# Designing a nanobody against an AlpA family transcriptional regulator

The target is an AlpA family transcriptional regulator from Azonexus.

Target sequence: MVNKEKVLAEEEKLVARQRAEARRAIVHQLLEQFSRLPNEAHVRLPVVMALYACSAATVWRNVKTGAVPVPRKFGSRVTAWNVGELRASLAA

Starting nanobody (both chains are numbered sequentially): QVQLQESGGGLVQAGGSLRLSCVASGRTSGLTTMVWFRQAPGKERKFVAAIVGRMINYAESVKGRFTISRDNAKNTVHLQMNSLKPEDTAVYYCHSLDLETLEEYWGKGTQVTVSS

Computed backbone of the complex, before any changes:
């Protein structure tokens, strides 16, 4: 009884660790998919966030400064980045 | 096999400066990311600054005070820490991800202590 609050806190830490591991697995999957794409392909924001290890806001800030390539528009609603341009930017 | 080694930590008074270095050795081809994290006693590791390709990013708590830069050798990354505060006290770790192998690498850390 005395340690119920400590047990609950330890369980919350375990859940948080499991969620962090799941997020890392998703990032790894996105990066592995990226590694298989040809340079002519295009990817969306989640892949770019994984490549640069940052938030969406940080991606857009760095597009404005030129540190991240400018995306292309496909139709009225699709924004995507060229894989070859991303690879060149990451190698700089 | 990549090894990361931090240096430059120490004890400094509030308002002071320190310059940390992270040297990567071994098979460093494919290493495009270098990230600094810090961990205060009893806390989770927190992001400090990153350099990924030409992109530089900082945690809000260090913007304007810390500057990350890469050496011409590309195997060394520096963190210039100015206007240090007691809350910057932590072990500072460098981290890299090899985008070819997807392996993560961590340094052993360097202690930074800022006294008031």
């Amino acid at each position: 009884m005395v340690n119920k609050e400590k047990v609950l806190a330890e369980e919350e830490k375990l859940v948080a660790r499991q969620r962090a591991e799941a997020r890392r697995a998703i990032v790894h999957q996105l990066l592995e998919q990226f590694s298989r794409l040809p340079n002519e392909a295009h990817v969306r924001l989640p892949v770019v966030m994984a490549l640069y290890a940052c938030s969406a806001a940080t991606v857009w800030r760095n597009v404005k400064t030129g540190a991240v390539p400018v995306p292309r528009k496909f139709g009225s609603r699709v924004t995507a980045w060229n894989v070859g341009e991303l690879r060149a930017s990451l190698a700089a | 096999q990549v090894q990361l080694q931090e240096s430059g930590g120490g004890l400094v008074q509030a308002g002071g400066s320190l310059r940390l270095s992270c040297v990567a050795s071994g098979r460093t081809s494919g290493l495009t990311t270098m990230v600094w994290f810090r961990q205060a006693p009893g806390k989770e590791r927190k992001f400090v600054a990153a350099i990924v390709g030409r992109m530089i990013n900082y945690a809000e708590s260090v913007k304007g005070r810390f500057t990350i830069s890469r050496d011409n050798a590309k195997n060394t990354v520096h963190l210039q820490m100015n206007s240090l505060k007691p809350e910057d006290t932590a072990v500072y770790y460098c981290h890299s991800l090899d985008l070819e192998t997807l392996e993560e690498y961590w340094g052993k850390g360097t202690q930074v202590t800022v006294s008031s």

Every structure and binding outcome here comes from computation, not measurement.

## R54V/M55S

In CDR2, Arg54 rests on target Ala92, and Met55 on target Tyr52, Cys54 and Asn62. What happens when both shrink, with R54V/M55S?

The candidate scores below the starting design and has no reliable pose. Serine may cover too little of methionine's patch, though either swap could be responsible.

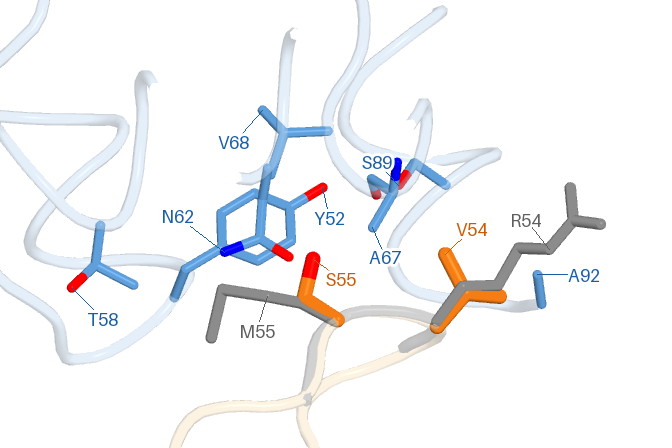
R54V/M55S overlaid on the earlier pose near target Tyr52, Asn62 and Ala92, with old side chains gray, new ones orange and target residues blue. Dashes in these pictures mark polar contacts in a single prediction; only those that persist from model to model count as bonds in the text.

## L102F

Leu102 in CDR3 lies against target His28, Leu31 and Glu32. How does an aromatic ring fare there, in L102F?

Predicted binding is reduced, and the model cannot place the nanobody with confidence. A rigid ring may fit this stretch of helix poorly.

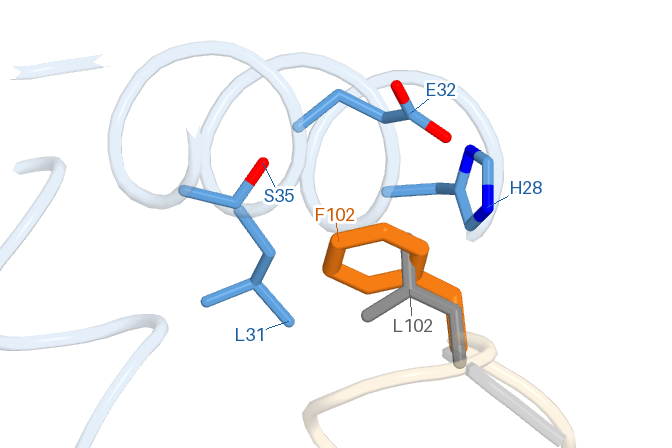
L102F beside target His28, Leu31 and Glu32.

## G53P/L102M

Gly53 in CDR2 grazes target Ser89 and Leu90. What does G53P/L102M do, stiffening that loop and putting a flexible chain on the His28 patch of the target?

The pair is predicted to be deleterious, and the pose is uncertain. Proline could distort CDR2, but its effect cannot be separated from methionine's.

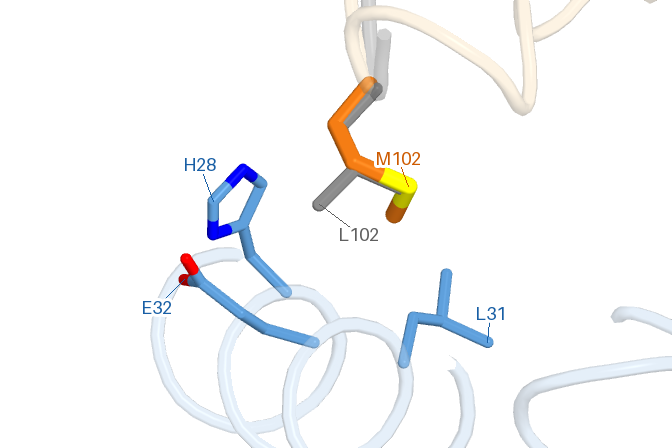
L102M overlaid on the earlier pose by target His28, Leu31 and Glu32.

## L102A

What if L102A trims the leucine touching target His28, Leu31 and Glu32 to a methyl group?

This candidate is inferior by the score, with no dependable pose. Alanine probably offers too little surface to replace leucine's packing.

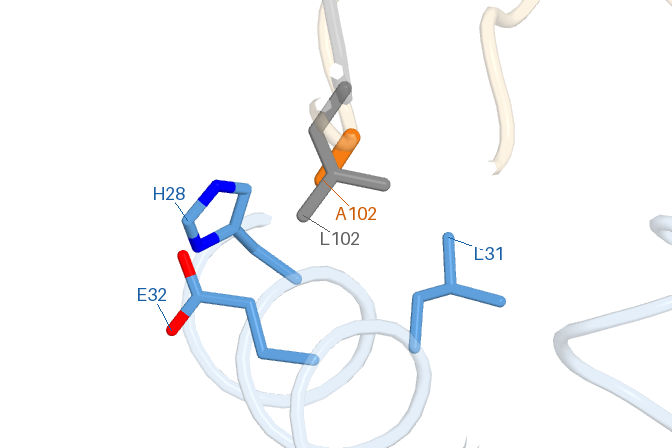
L102A facing target His28, Leu31 and Glu32.

## L97M/L102F

Leu97 in CDR3 only brushes target Leu31, which the nanobody's Leu102 also touches. What comes of changing both, with L97M/L102F?

Predicted binding is reduced and no convincing pose emerges. L102F already lost on its own, and methionine does not rescue it.

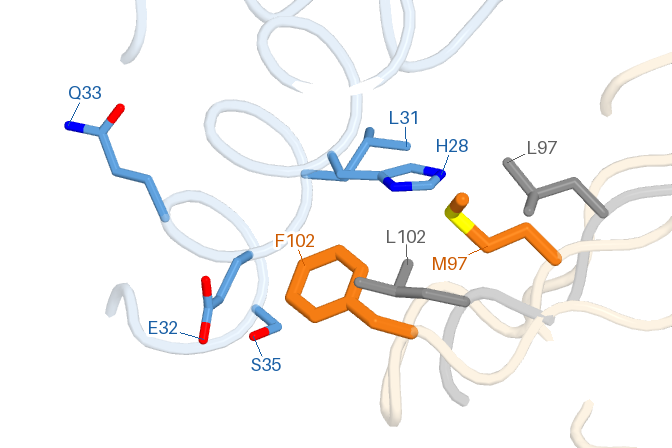
L97M/L102F near target His28, Leu31 and Glu32.

## R54Y/L99Y

The nanobody's Arg54 meets target Ala92, while Leu99 in CDR3 sits against target Leu31. How do two tyrosines, R54Y/L99Y, compare?

They score below the starting design, leaving the placement unresolved. Either ring might be awkward to accommodate.

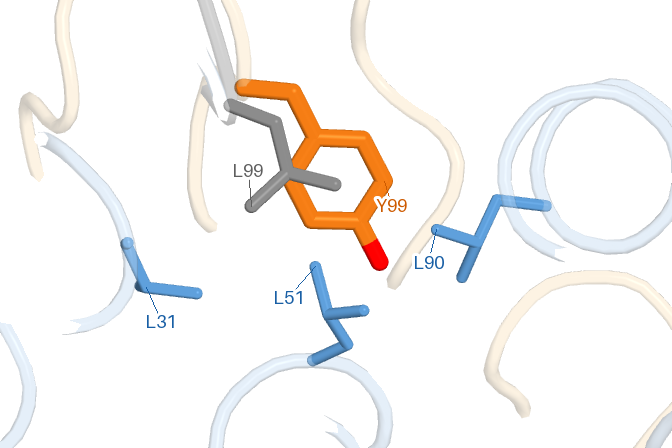
L99Y overlaid on the earlier pose near target Leu31, Leu51 and Leu90.

## L97V

Does it matter if L97V shortens the CDR3 leucine that skims target Leu31?

The swap is predicted to be about neutral, so the starting design stays. Valine makes the same light contact, suggesting that little depends on side-chain length here in this pose.

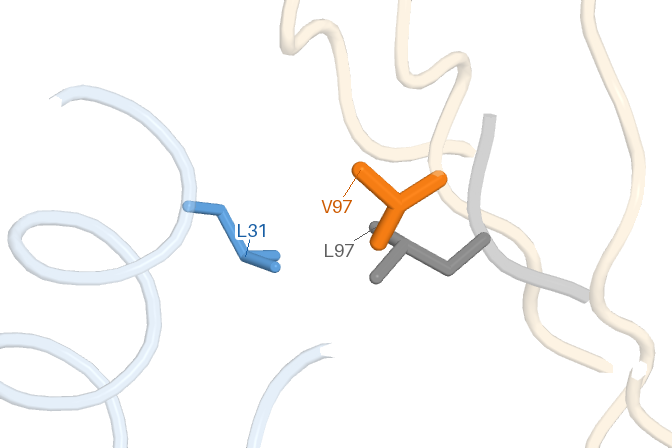
L97V next to target Leu31.

## G53F

The nanobody's Gly53 has no side chain and hardly reaches target Ser89 and Leu90. What follows when G53F adds a large one?

The candidate is inferior by the score and lacks a trustworthy pose. The ring may be crowded, or the loop may need glycine's backbone freedom.

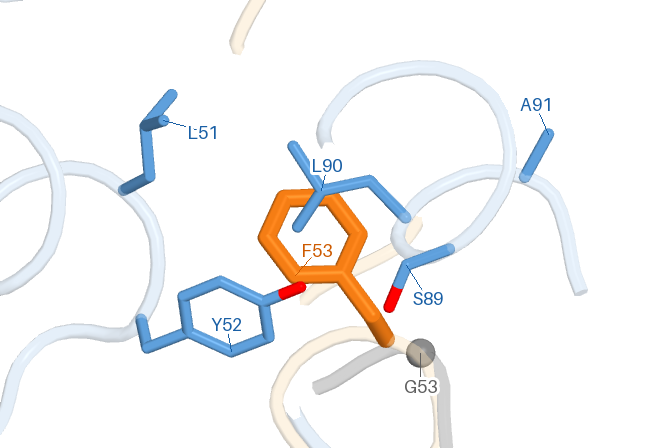
G53F overlaid on the earlier pose near target Tyr52, Ser89 and Leu90.

## L99N/L102R

Both CDR3 leucines, 99 and 102, touch target Leu31, and the latter also meets target His28 and Glu32. What is the effect of making them polar, with L99N/L102R?

Predicted binding is reduced, without a settled pose. Arginine could in principle pair with target Glu32, but losing hydrophobic cover over target Leu31 may matter more.

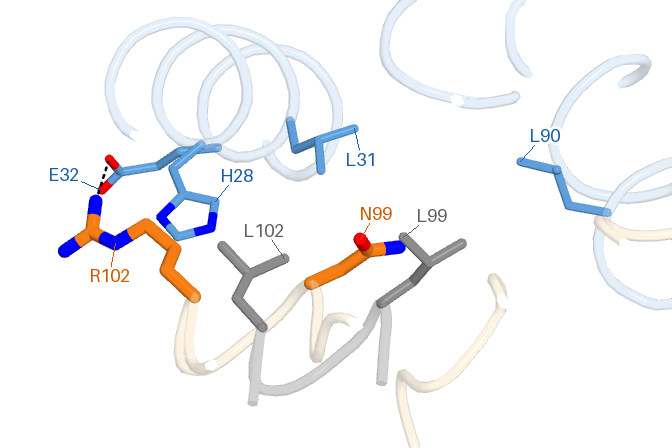
L99N/L102R near target His28, Leu31 and Glu32.

## G53S

How does a small polar side chain, G53S, do at the glycine that grazes target Ser89 and Leu90?

It scores below the starting design, again with uncertain placement. Since serine and phenylalanine each lose alone, the loop may need a backbone shape or close approach that only glycine readily allows.

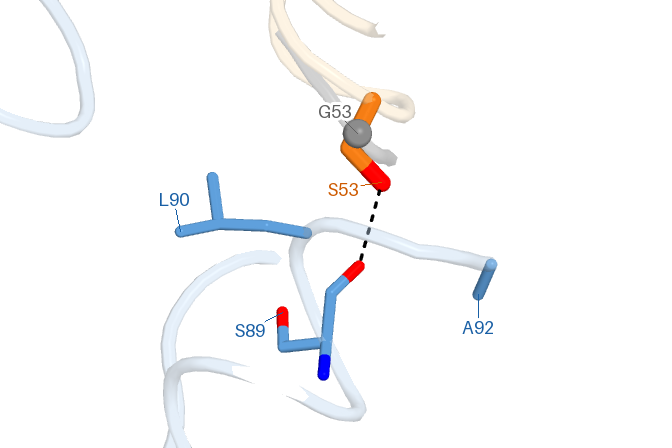
G53S near target Ser89, Leu90 and Ala92.

## R54W

What happens when R54W exchanges the CDR2 arginine on target Ala92 for tryptophan?

The swap is predicted to be deleterious, and no firm pose is found. Every candidate replacing Arg54 has lost, so its reach or charge may matter, though that modest contact does not explain why.

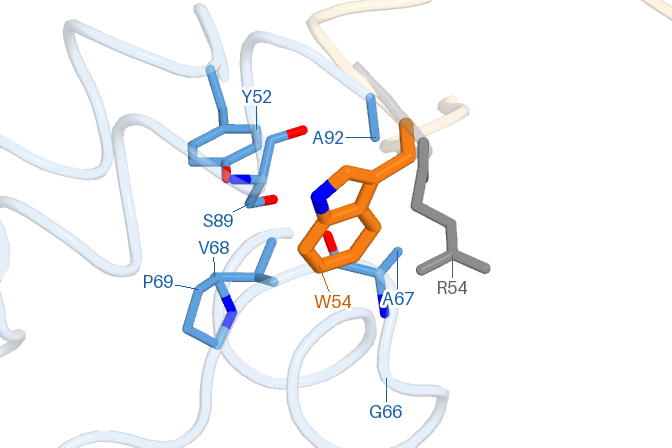
R54W overlaid on the earlier pose near target Gly66, Ala67 and Ala92.

## V52L/N57M

In CDR2, Val52 leans on target Tyr52, and Asn57 lightly touches target Cys54 and Thr58. What does the added hydrophobic bulk of V52L/N57M bring?

Predicted binding is reduced, and the pose is doubtful. Leucine may crowd the tyrosine, or methionine may sit badly in a polar spot.

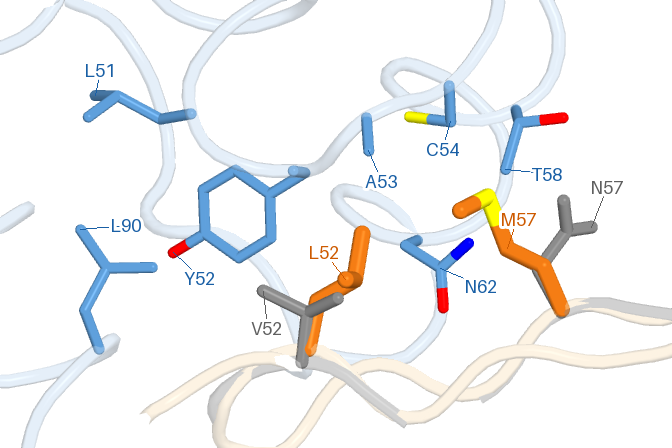
V52L/N57M overlaid on the earlier pose near target Tyr52, Cys54 and Thr58.

## V52F/L102N

The nanobody's Val52 contacts target Tyr52, and its Leu102 covers target His28, Leu31 and Glu32. How does V52F/L102N fare, enlarging one and making the other polar?

It is inferior by the score, with no credible pose. Crowding at the tyrosine and lost hydrophobic packing are both plausible causes.

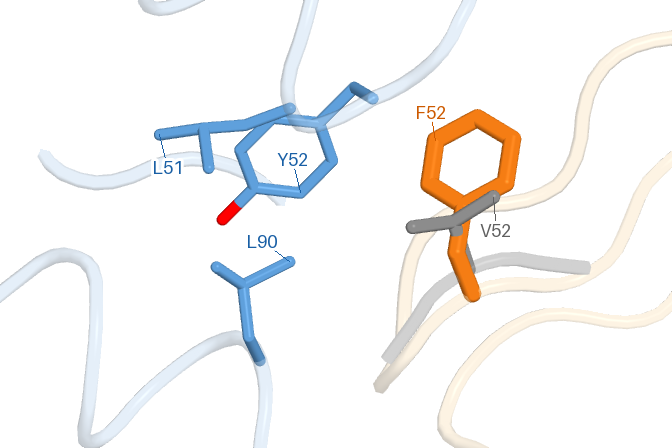
V52F overlaid on the earlier pose by target Leu51, Tyr52 and Leu90.

## T33R

Thr33 in CDR1 just reaches target Leu51. What changes when T33R puts a long, positively charged side chain there?

Predicted binding is greatly improved, making this the best design so far. Arg33 hydrogen-bonds to the backbone of target Ala50 and lies against target Ala53, although the nanobody's Leu99 loses its packing on target Leu31.

The ends of helices often expose backbone carbonyls. Arginine probably succeeds by donating a hydrogen bond to one that threonine cannot reach.

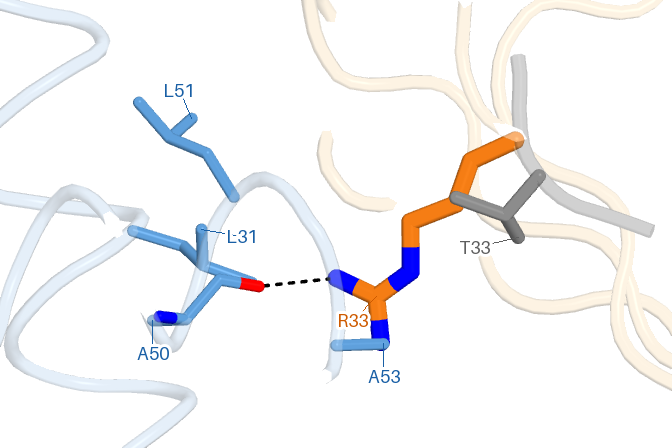
T33R beside target Ala50, Leu51 and Ala53.

## M55V/L102V

With Arg33 in place, the nanobody's Met55 touches target Tyr52, Cys54, Asn62 and Val68, and its Leu102 touches target Leu31 and Glu32. What do two valines, M55V/L102V, make of these sites?

The candidate scores far above the best design so far, and both swaps are kept. Val55 packs against target Tyr52, Asn62 and Ala67. Val102 contacts target His28, Leu31 and Glu32, and its backbone hydrogen-bonds to that histidine. The nanobody's Arg33 gains a bond to the backbone of target Leu51, while its Leu97 and Leu99 settle onto target Leu31.

Compact, branched side chains may let the loops seat closer while keeping hydrophobic contact. Neither swap can claim the gain alone, and the earlier substitutions at these positions were made without Arg33.

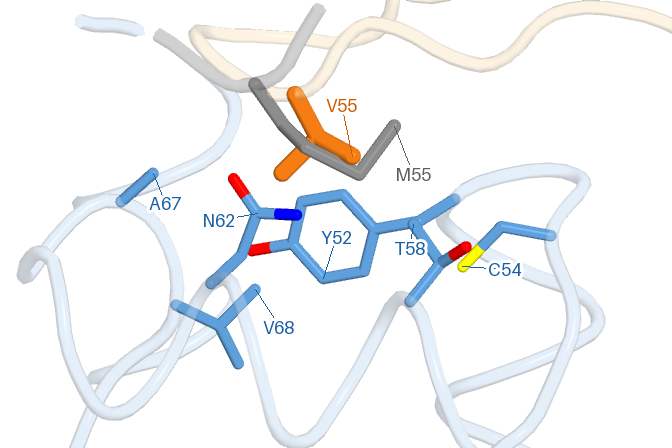
M55V among target Tyr52, Asn62 and Ala67.

## R33S/E104S

The nanobody's Arg33 bonds to the backbone of target Ala50 and Leu51, and Glu104 in CDR3 rests on target His28. What results from shortening both, with R33S/E104S?

Predicted binding is sharply reduced. Neither serine keeps a steady contact. The nanobody's Leu97 and Leu99 come off target Leu31, and its Val102 loses the bond to target His28. Given the gain from T33R alone, losing arginine is probably much of the cause, though E104S may contribute.

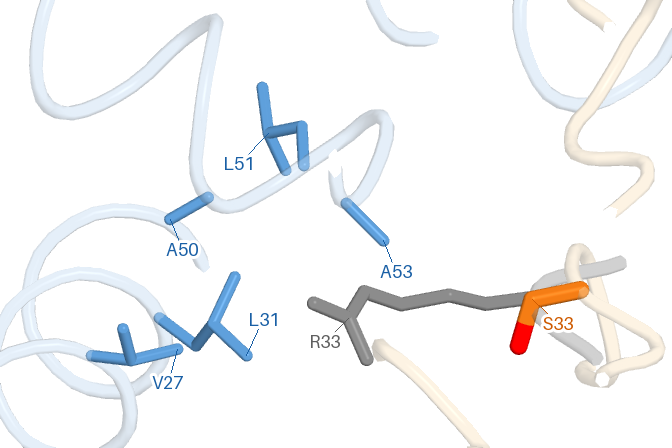
R33S near target Ala50, Leu51 and Ala53.

## A50L/V55A

In CDR2, Ala50 grazes target Ala53, while Val55 meets target Tyr52, Asn62 and Ala67. What if A50L/V55A enlarges the first and shrinks the second?

The candidate is far inferior by the score, and the pose shifts. Leu50 only brushes target Tyr52 and Ala53, and Ala55 retains just the tyrosine.

The nanobody's Arg54 and Asn57 lose their bonds to the backbone of target Gly66 and Ala53, respectively, and its Thr32 leaves target Leu90. New packing by the nanobody's Leu31 on target Leu90 and Ala91, and by Arg33 on target Ala53, does not compensate. Bulk at one site, a gap at the other, or both may unseat CDR2.

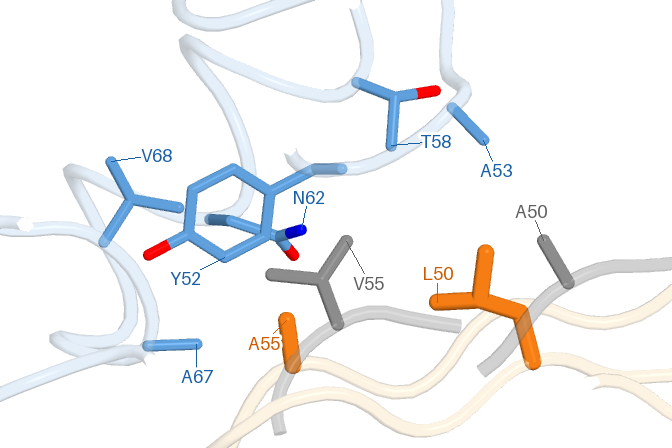
A50L/V55A near target Tyr52, Ala53, Asn62 and Ala67.

## N57D/E100R

The nanobody's Asn57 bonds to the backbone of target Ala53 and touches target Cys54, while Glu100 in CDR3 skims target Ser35. How do the charge changes of N57D/E100R play out?

Predicted binding is improved, and both swaps are kept. Asp57 packs against target Cys54 and Thr58 and hydrogen-bonds to Thr58 and the backbone of target Ser55. Arg100 still only skims target Ser35. Elsewhere on the nanobody, Thr32 bonds to the backbone of target Leu90, framework Glu44 meets target Ala20, and Val55 adds target Cys54.

A carboxylate suits backbone amide and hydroxyl donors near the start of a helix. That makes aspartate the likelier contributor, but the swaps are not tested separately.

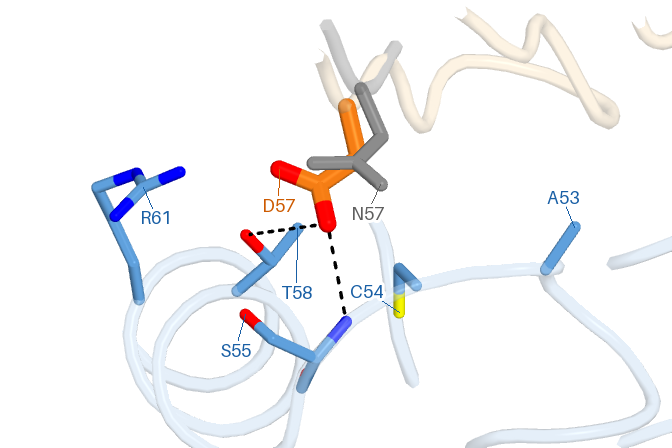
N57D beside target Cys54, Ser55 and Thr58.

## What this target wants from a binder

The best design overall carries T33R/M55V/N57D/E100R/L102V. It scores far above the start, and its interface is predicted with confidence.

Final sequence: QVQLQESGGGLVQAGGSLRLSCVASGRTSGLTRMVWFRQAPGKERKFVAAIVGRVIDYAESVKGRFTISRDNAKNTVHLQMNSLKPEDTAVYYCHSLDLRTVEEYWGKGTQVTVSS

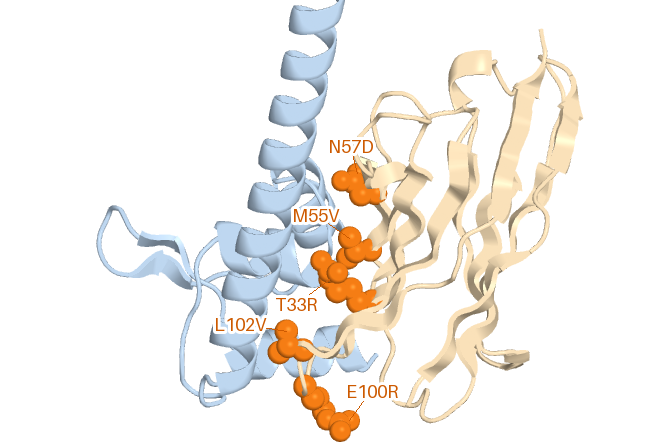
The final complex, with the target pale blue, the nanobody pale orange and the side chains that differ from the start as orange spheres.

The predictions favor hydrogen bonds to the target's exposed backbone. The clearest case is a long donor, arginine, at nanobody position 33, reaching target Ala50 and Leu51. They also favor an acceptor, aspartate, at 57 for target Ser55 and Thr58, though that evidence comes from a paired swap. The nanobody's Thr32 and Arg54 add bonds to the backbone of target Leu90 and Gly66.

For packing, they favor modest aliphatic side chains. The nanobody's Val52 and Val55 meet target Tyr52, and its Ala50 meets target Ala53. Its Leu97, Leu99 and Val102 gather on target Leu31, with Val102 and Glu104 against target His28.

They favor keeping glycine at nanobody position 53 and avoiding aromatic rings at 52, 53, 54, 99 and 102. Candidates with very small side chains at 55 or 102, or polar ones at 99 or 102, also lose. Many of these cautions rest on paired swaps or uncertain poses, so they say more about which candidates the predictions disfavor than about why.